The target is the SpoVT/AbrB-like domain protein from Candidatus Lokiarchaeota.

Target sequence: MYQNLKETEILKIDSRGRIVIPRSMRKALGLKENSYIMLISDSEENELRIIPLPFSEDQTFMRIKVIIPDTPGALSQVSKVFGELGLSLLYGQTVVIKKGQTAEWSVISPIPEMPVDDFEKILIEKGNAISVHVERPMKSKMI

Starting minibinder sequence: MKVTYEIEGRRILIYVDGKLAYEVIYRKRKGKDRYHLHKANSRRPLFEFTDVSLEQALEDLFSIVKIVLR

Folding the sequences together gives this model.
Amino acid sequence: MYQNLKETEILKIDSRGRIVIPRSMRKALGLKENSYIMLISDSEENELRIIPLPFSEDQTFMRIKVIIPDTPGALSQVSKVFGELGLSLLYGQTVVIKKGQTAEWSVISPIPEMPVDDFEKILIEKGNAISVHVERPMKSKMI
Amino acid sequence: MKVTYEIEGRRILIYVDGKLAYEVIYRKRKGKDRYHLHKANSRRPLFEFTDVSLEQALEDLFSIVKIVLR
């Protein structure tokens, strides 16, 4: 067995835009039923990447969008709140919305052990966030 | 933990405790600076920055690296 061999498959997308990830690829990536994956599209490279999330199926994640000032140190200030709460990042990006005024910090991370409203207030008050929007992945299929 | 970096052309090599741990690829697209963070020797994406200065990108990268390394 070779550690660096790449598997290839040709798949046809169905009428609803769905594909079935081949079993061998699921096994290679450690994907099981009810695993979460992150999809990242890259139009410059014309690629869609499927990235397994490294947490167990019993953990929950949030996708959070934070509007921050477009100033030096703004990202560090909001990310320090994550560090103080023991939250790691799985993926994120920063995009300028209006130069010199606002940027958006978008991340996927574990959900903090506190009410969402309290977490949002901490980000605004201690992280100097302008606004915060938290979106949770659907969990109803985890029996 | 000690985080240091080295700039080699369009790459920022990020060392954690003396070991190469992350790589940032710098690209300029349509007049905007873009920084793509991934693990060393991997194409697994971790973070992306757009339209920020190098100084701001480095500060942000060090913050993100410390959060990601939990």

All structures and effects on binding described here were computed, and none was measured in an experiment.

The first trial made R29F/E59D, and the bottom line was no real change in predicted binding. On the binder's third strand, Arg29 had only grazed the target's Glu44, whereas Phe29 lay against Ser43 and Glu44. In the binder's helix, shortening Glu59 to aspartate removed a marginal contact with the target's Gly73. The binder's Arg27 also gained a salt bridge to the target's Glu45. These shifts brought no net benefit, and the starting design remained the current lead.

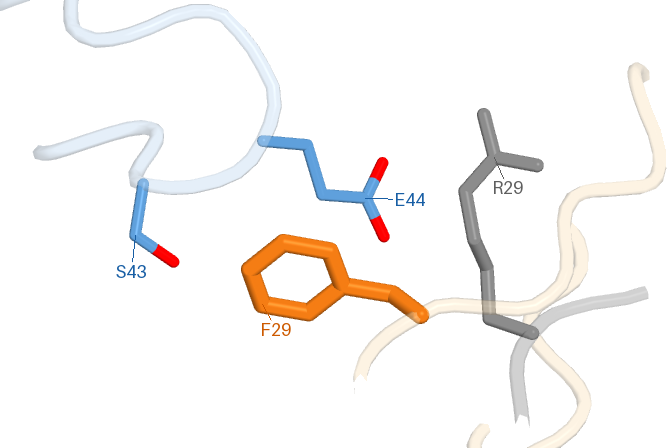
R29F is shown near Ser43 and Glu44, with the old side chain in gray, the new one in orange and the target's residues in blue. In every panel, a dashed line is a polar contact in that particular model; the text goes by what most predictions agree on, which may be fewer bonds.

The binder was next changed by F47H, and its predicted binding improved. Position 47 lies on the fifth strand, whose backbone paired with the target strand bearing Gly92 and Thr94. Phe47 had packed against the target's Leu89, Gly92, Gln93 and Trp105. His47 kept Gly92 and Gln93, exchanged Leu89 for Thr94, and formed a hydrogen bond to Trp105. Histidine offers a flat ring with polar nitrogens, which probably suited a site where hydrogen-bonding groups sit among nonpolar ones. This variant became the current lead.

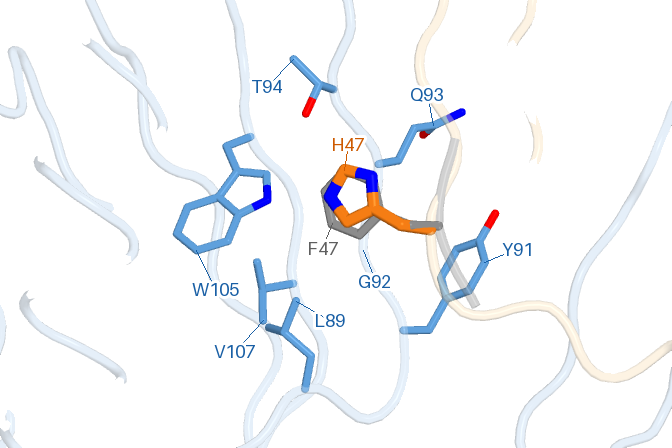
F47H is shown among the target's Leu89, Gly92, Gln93, Thr94 and Trp105.

Consider next L46M/E59I, which tended to worsen binding in the model. Met46 preserved the backbone hydrogen bond that Leu46 had made with the target's Gly92. Ile59 packed on the target's Pro72, replacing a hydrogen bond that Glu59 made to the Gly73 backbone in the current lead. The binder's His47 gained a hydrogen bond to the target's Thr94, and its Pro45 lost contact with the target's Ile40. These mixed changes did not clearly explain the decline, and both substitutions were dropped.

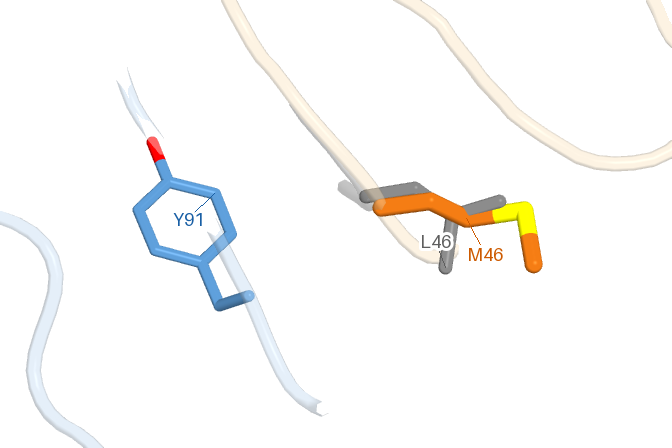
L46M is shown beside the target's Tyr91.

Following T50I, the binder was predicted to bind more strongly. Thr50, also on the fifth strand, had paired its backbone with the target's Thr94 and packed on Val95. Ile50 retained these contacts, packed on Gln93 as well, and extended the backbone pairing to Val96. Both side chains are β-branched and suit a strand, but isoleucine has more nonpolar surface, which may have held the two strands together over a longer stretch. T50I joined the current lead.

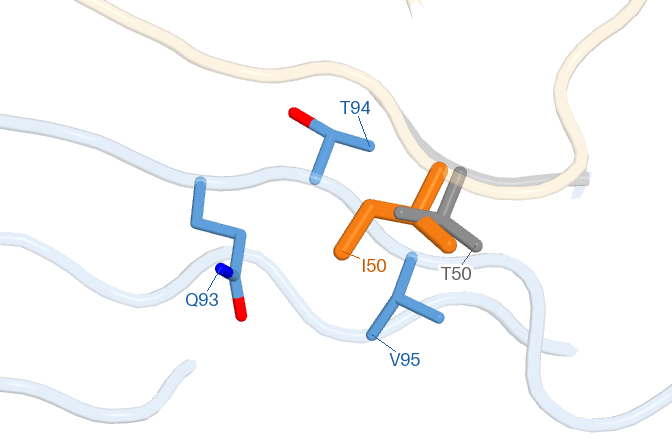
T50I is shown with the target's Gln93, Thr94 and Val95.

For K2E/A40I/Q56N/E59A, the net result was better predicted binding. Binder loop positions 2 and 40 had no steady contact with the target before or after. In the helix, Gln56 had only brushed the target's loop from Thr71 to Gly73, while the shorter Asn56 packed on Thr71 and Pro72 and hydrogen-bonded to Asp70. Ala59 kept the packing of Glu59 on Pro72 and added a hydrogen bond from its backbone to the target's Ser76. Elsewhere, the binder's Lys30 gained a salt bridge to the target's Glu44. Smaller side chains may have let the helix settle against the target, although no substitution could be credited alone. All four were carried forward.

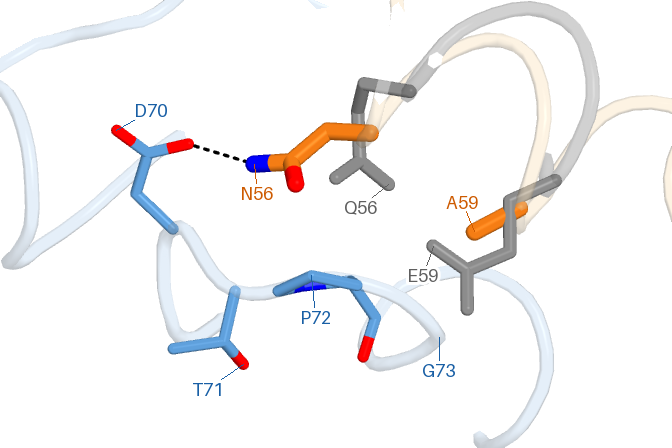
Q56N and E59A are shown along the target's Asp70, Thr71, Pro72 and Gly73.

The next trial introduced R43D, with no net effect on predicted binding. The binder's Arg43, in the loop before the fifth strand, had used its backbone to hydrogen-bond to the target's Arg49. Asp43 kept that bond and added a salt bridge to the same arginine, while the binder's Lys30 lost its bridge to the target's Glu44. Exposed ion pairs compete with water and often yield little, which may be why the complementary charge brought no advantage. The current lead was unchanged.

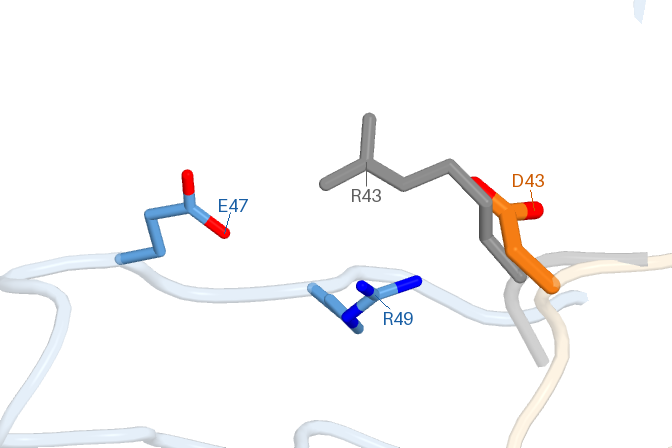
R43D is shown near the target's Glu47 and Arg49.

The combination L46F/A59L/D60F/L69M worsened modelled binding greatly. Phe46 and Leu59 preserved the backbone bonds to the target's Gly92 and Ser76, respectively, though Leu59 lost the packing on Pro72. In the binder's helix, Asp60 had hydrogen-bonded to the backbone of the target's Gly73 and Ser76 and to the Ser76 side chain. Phe60 could make none of these bonds and lay instead against Leu75, Ser79, Leu89 and Trp105. Near the binder's C-terminus, Met69 lost the backbone pairing of Leu69 with the target's Leu89 and its packing on Pro54, Phe55, Ser88 and Leu90. A carboxylate is well suited to the exposed backbone at the start of a target helix, so losing Asp60 was a plausible but unproven cause. The variant was discarded.

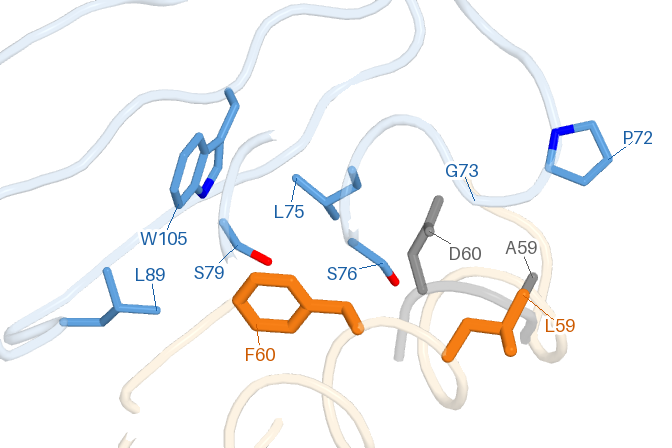
D60F and A59L are shown with the target's Pro72, Gly73, Leu75, Ser76, Ser79, Leu89 and Trp105.

Following K30E/R44S/E48Q/I67N, the binder was expected to bind far more weakly. In the binder's loops, Glu30 put a like charge beside the target's Glu44, where Lys30 had formed a salt bridge, and Ser44 barely reached the target's Ile51, on which Arg44 had rested. Gln48 kept the strand pairing and added a hydrogen bond to the target's Tyr91. At the end of the binder's helix, Ile67 had packed on the target's Ser79, Phe82, Leu89 and Trp105 and paired its backbone with Leu89. The polar Asn67 left the nonpolar residues, hydrogen-bonding to Ser79 and touching Lys80. Lost hydrophobic packing and charge repulsion could both have contributed, and none of the substitutions was kept.

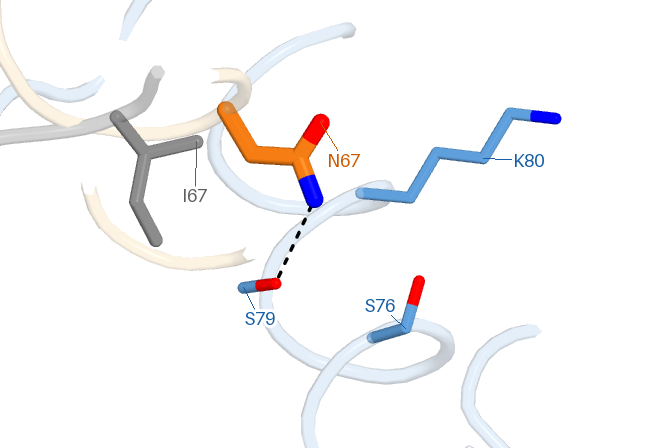
I67N is shown near the target's Ser76, Ser79 and Lys80, with the old binder laid onto the new pose.

The bottom line on H47F/L69F was poorer predicted binding. Phe47 kept the packing of His47 and also reached the target's Leu75, but gave up the hydrogen bonds to Thr94 and Trp105. Phe69 made the same contacts as Leu69. Suspicion therefore fell on position 47, although this trial could not separate the two, and the current lead stood.

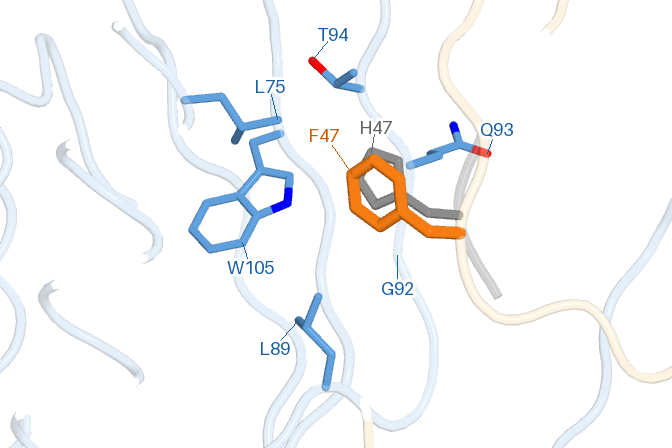
H47F is shown among the target's Leu75, Leu89, Gly92, Gln93, Thr94 and Trp105.

The binder was then changed by R34Y, which left computed binding about the same. Arg34, on the fourth strand, had made only glancing contact with the target's Glu44, and Tyr34 made no steady contact. This peripheral position apparently had little to lose, and the substitution was not adopted.

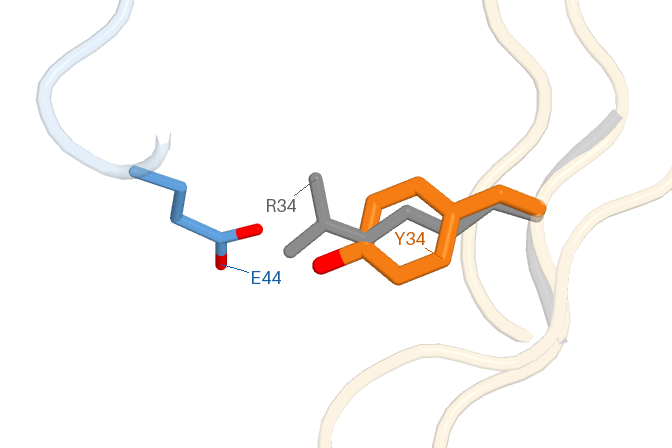
R34Y is shown with the target's Glu44.

Consider next F49Y/E55L/N56L/I64V, which fared far worse in the predictions. The variant could not be placed on the target with confidence, so its contacts were unknown. In the current lead, Phe49 on the fifth strand packed on the target's Leu75 and Thr94. From the helix, Ile64 packed on Leu75 and Trp105, Glu55 rested on Pro72, and Asn56 bonded to Asp70. An added hydroxyl and a shortened side chain might have disturbed the packing around Leu75, and Leu56 could not have supplied the side-chain hydrogen bond. These remained conjectures, and the variant was set aside.

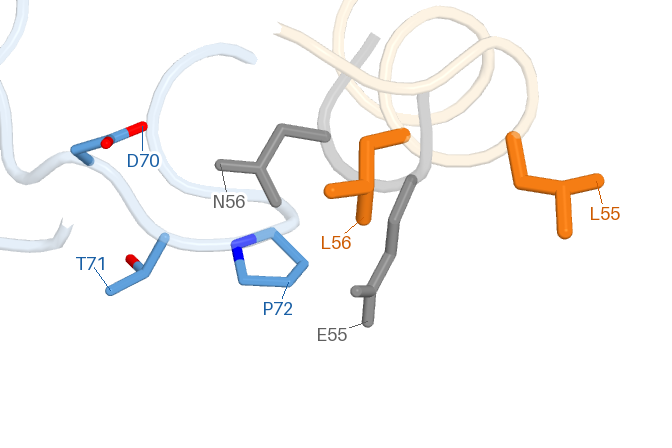
N56L and E55L are shown near the target's Asp70, Thr71 and Pro72, with the variant laid onto the earlier design's pose.

Following I64W, predicted binding was much weaker. Trp64 kept the contacts of Ile64 with the target's Leu75 and Trp105, added packing on Ser79 and Leu89, and hydrogen-bonded to Ser79. However, the binder's His47 lost contact with the target's Leu89, and the backbone of its Ala59 lost the bond to Ser76. The large indole probably crowded the site and displaced its neighbors, a reminder that more contact need not mean a better fit. Ile64 was retained.

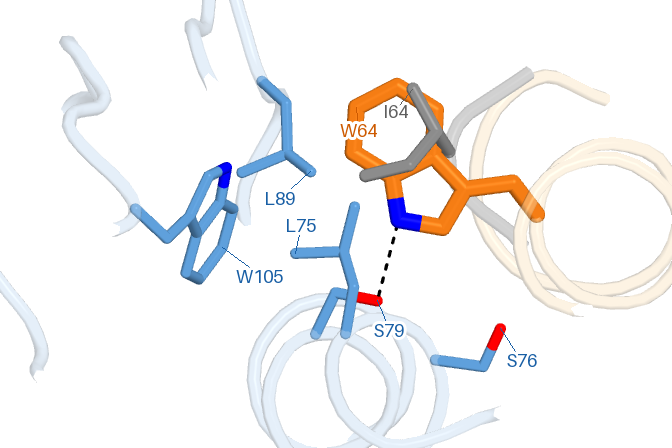
I64W is shown with the target's Leu75, Ser76, Ser79, Leu89 and Trp105.

For H47F on its own, the result was poorer predicted binding. Phe47 again added packing on the target's Leu75 at the expense of the hydrogen bonds to Thr94 and Trp105, and the binder's Glu48 again lost its bond to the target's Gln93. The reversion was thus enough to cause a decline without L69F, supporting the inference that a polar ring served this site better. His47 stayed.

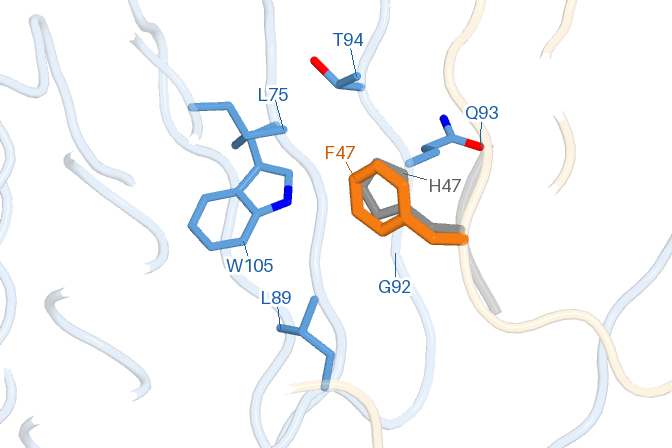
H47F is shown with the target's Leu75, Leu89, Gly92, Gln93, Thr94 and Trp105.

The binder was next altered by K30N, with no net effect on modelled binding. Lys30 had packed on the target's Glu44 and formed a salt bridge with it, while Asn30 scarcely reached it. That bridge had come and gone in other trials and seemed dispensable, though a neutral replacement did not test the cost of a like charge. The current lead kept Lys30.

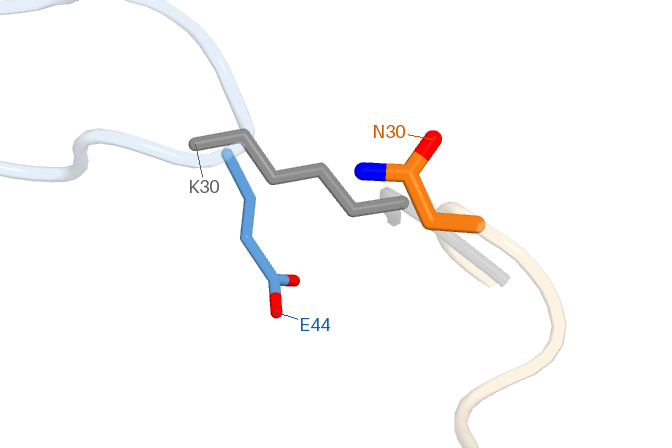
K30N is shown near the target's Glu44, with the old binder laid onto the new pose.

The substitution L69A tended to leave predicted binding alone. Ala69 had no steady contact with the target, giving up the backbone pairing with Leu89 and the packing on Pro54, Phe55, Ser88 and Leu90. The contacts did not explain this tolerance, though a residue so near the chain's end may have been only loosely held. Leu69 remained in the current lead.

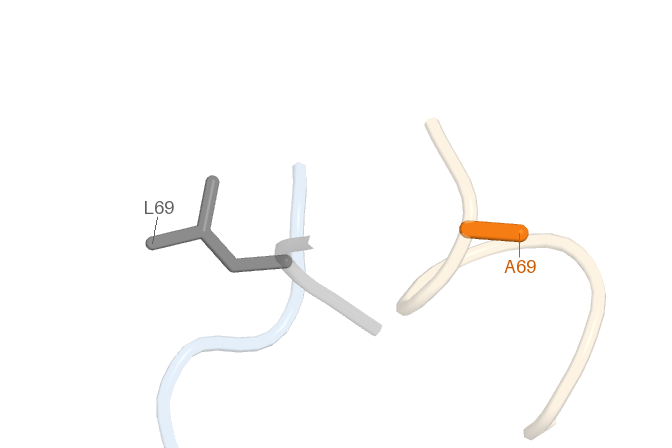
L69A is shown with the old binder laid onto the new pose and no target residue close enough to be drawn.

Following A57V/S63A, the binder was expected to bind more strongly. Both positions lie in its helix, and neither Ala57 nor Val57 made steady contact with the target. Ala63 kept the packing of Ser63 on the target's Ser76 but lost the hydrogen bonds to Ser76 and Ser79, so the contacts offered no explanation for the gain. Alanine favors a helix more than serine does, and valine might have improved the binder's internal packing, but neither was tested alone. Both entered the current lead.

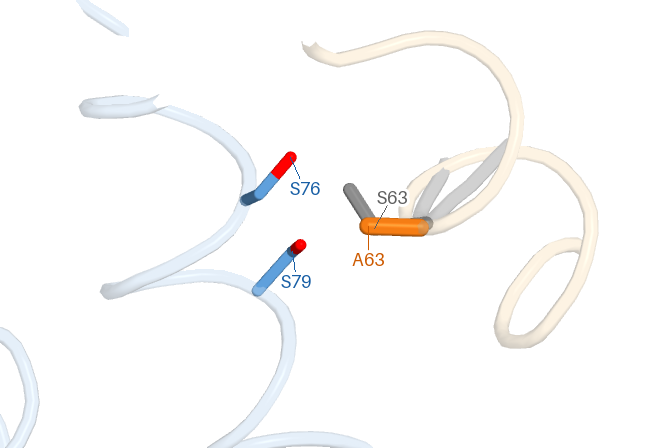
S63A is shown beside the target's Ser76 and Ser79.

The bottom line on V68Q was weaker predicted binding. Val68, just beyond the binder's helix, had packed on the target's Leu89. The polar Gln68 only skimmed Ser88 and Leu89, and the binder's Ile67 lost contact with the target's Phe82. Valine probably helped hold the end of the helix against this nonpolar patch, and it was retained.

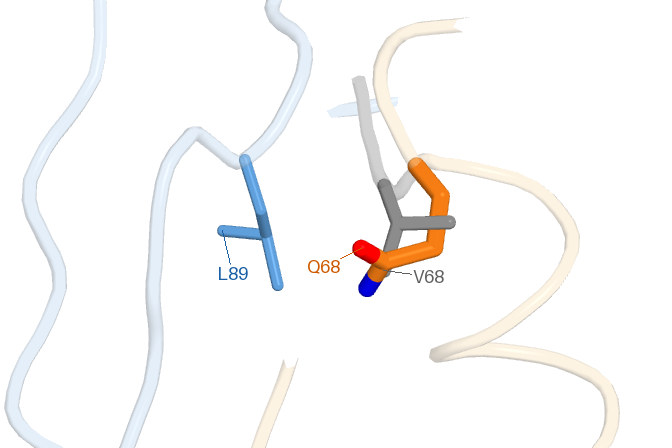
V68Q is shown next to the target's Leu89.

The best design overall carried K2E/A40I/F47H/T50I/Q56N/A57V/E59A/S63A. It was predicted to bind far better than the starting design, with a confidently modelled interface.

Final sequence: MEVTYEIEGRRILIYVDGKLAYEVIYRKRKGKDRYHLHKINSRRPLHEFIDVSLENVLADLFAIVKIVLR

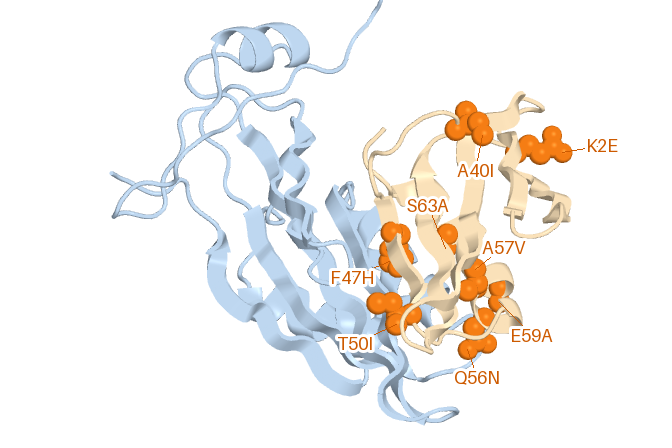
The whole final complex is shown with the target in pale blue, the binder in pale orange and the side chains that differ from the start as orange spheres.

For this target, the predictions favored a binder that paired the strand at positions 46 to 50 with the target's Gly92, Thr94 and Val96, and laid a helix beside it. On the strand, single substitutions supported a hydrogen-bonding ring, histidine, at 47 and a branched nonpolar side chain, isoleucine, at 50. The target's hydrophobic patch of Leu75, Phe82, Leu89 and Trp105 was best met by the binder's Phe49, Ile64, Ile67 and Val68, with direct evidence at 64 and 68. Toward the target's stretch from Asp70 to Ser76, the favored helix offered short polar side chains at 56 and 60 and alanines at 59 and 63, though these were changed only in combinations.

The predictions argued against phenylalanine at binder position 47, tryptophan at 64 and glutamine at 68, and less certainly against an aromatic at 60, a polar residue at 67 or an acid at 30. Adding or removing peripheral salt bridges made little computed difference, as did trimming Leu69.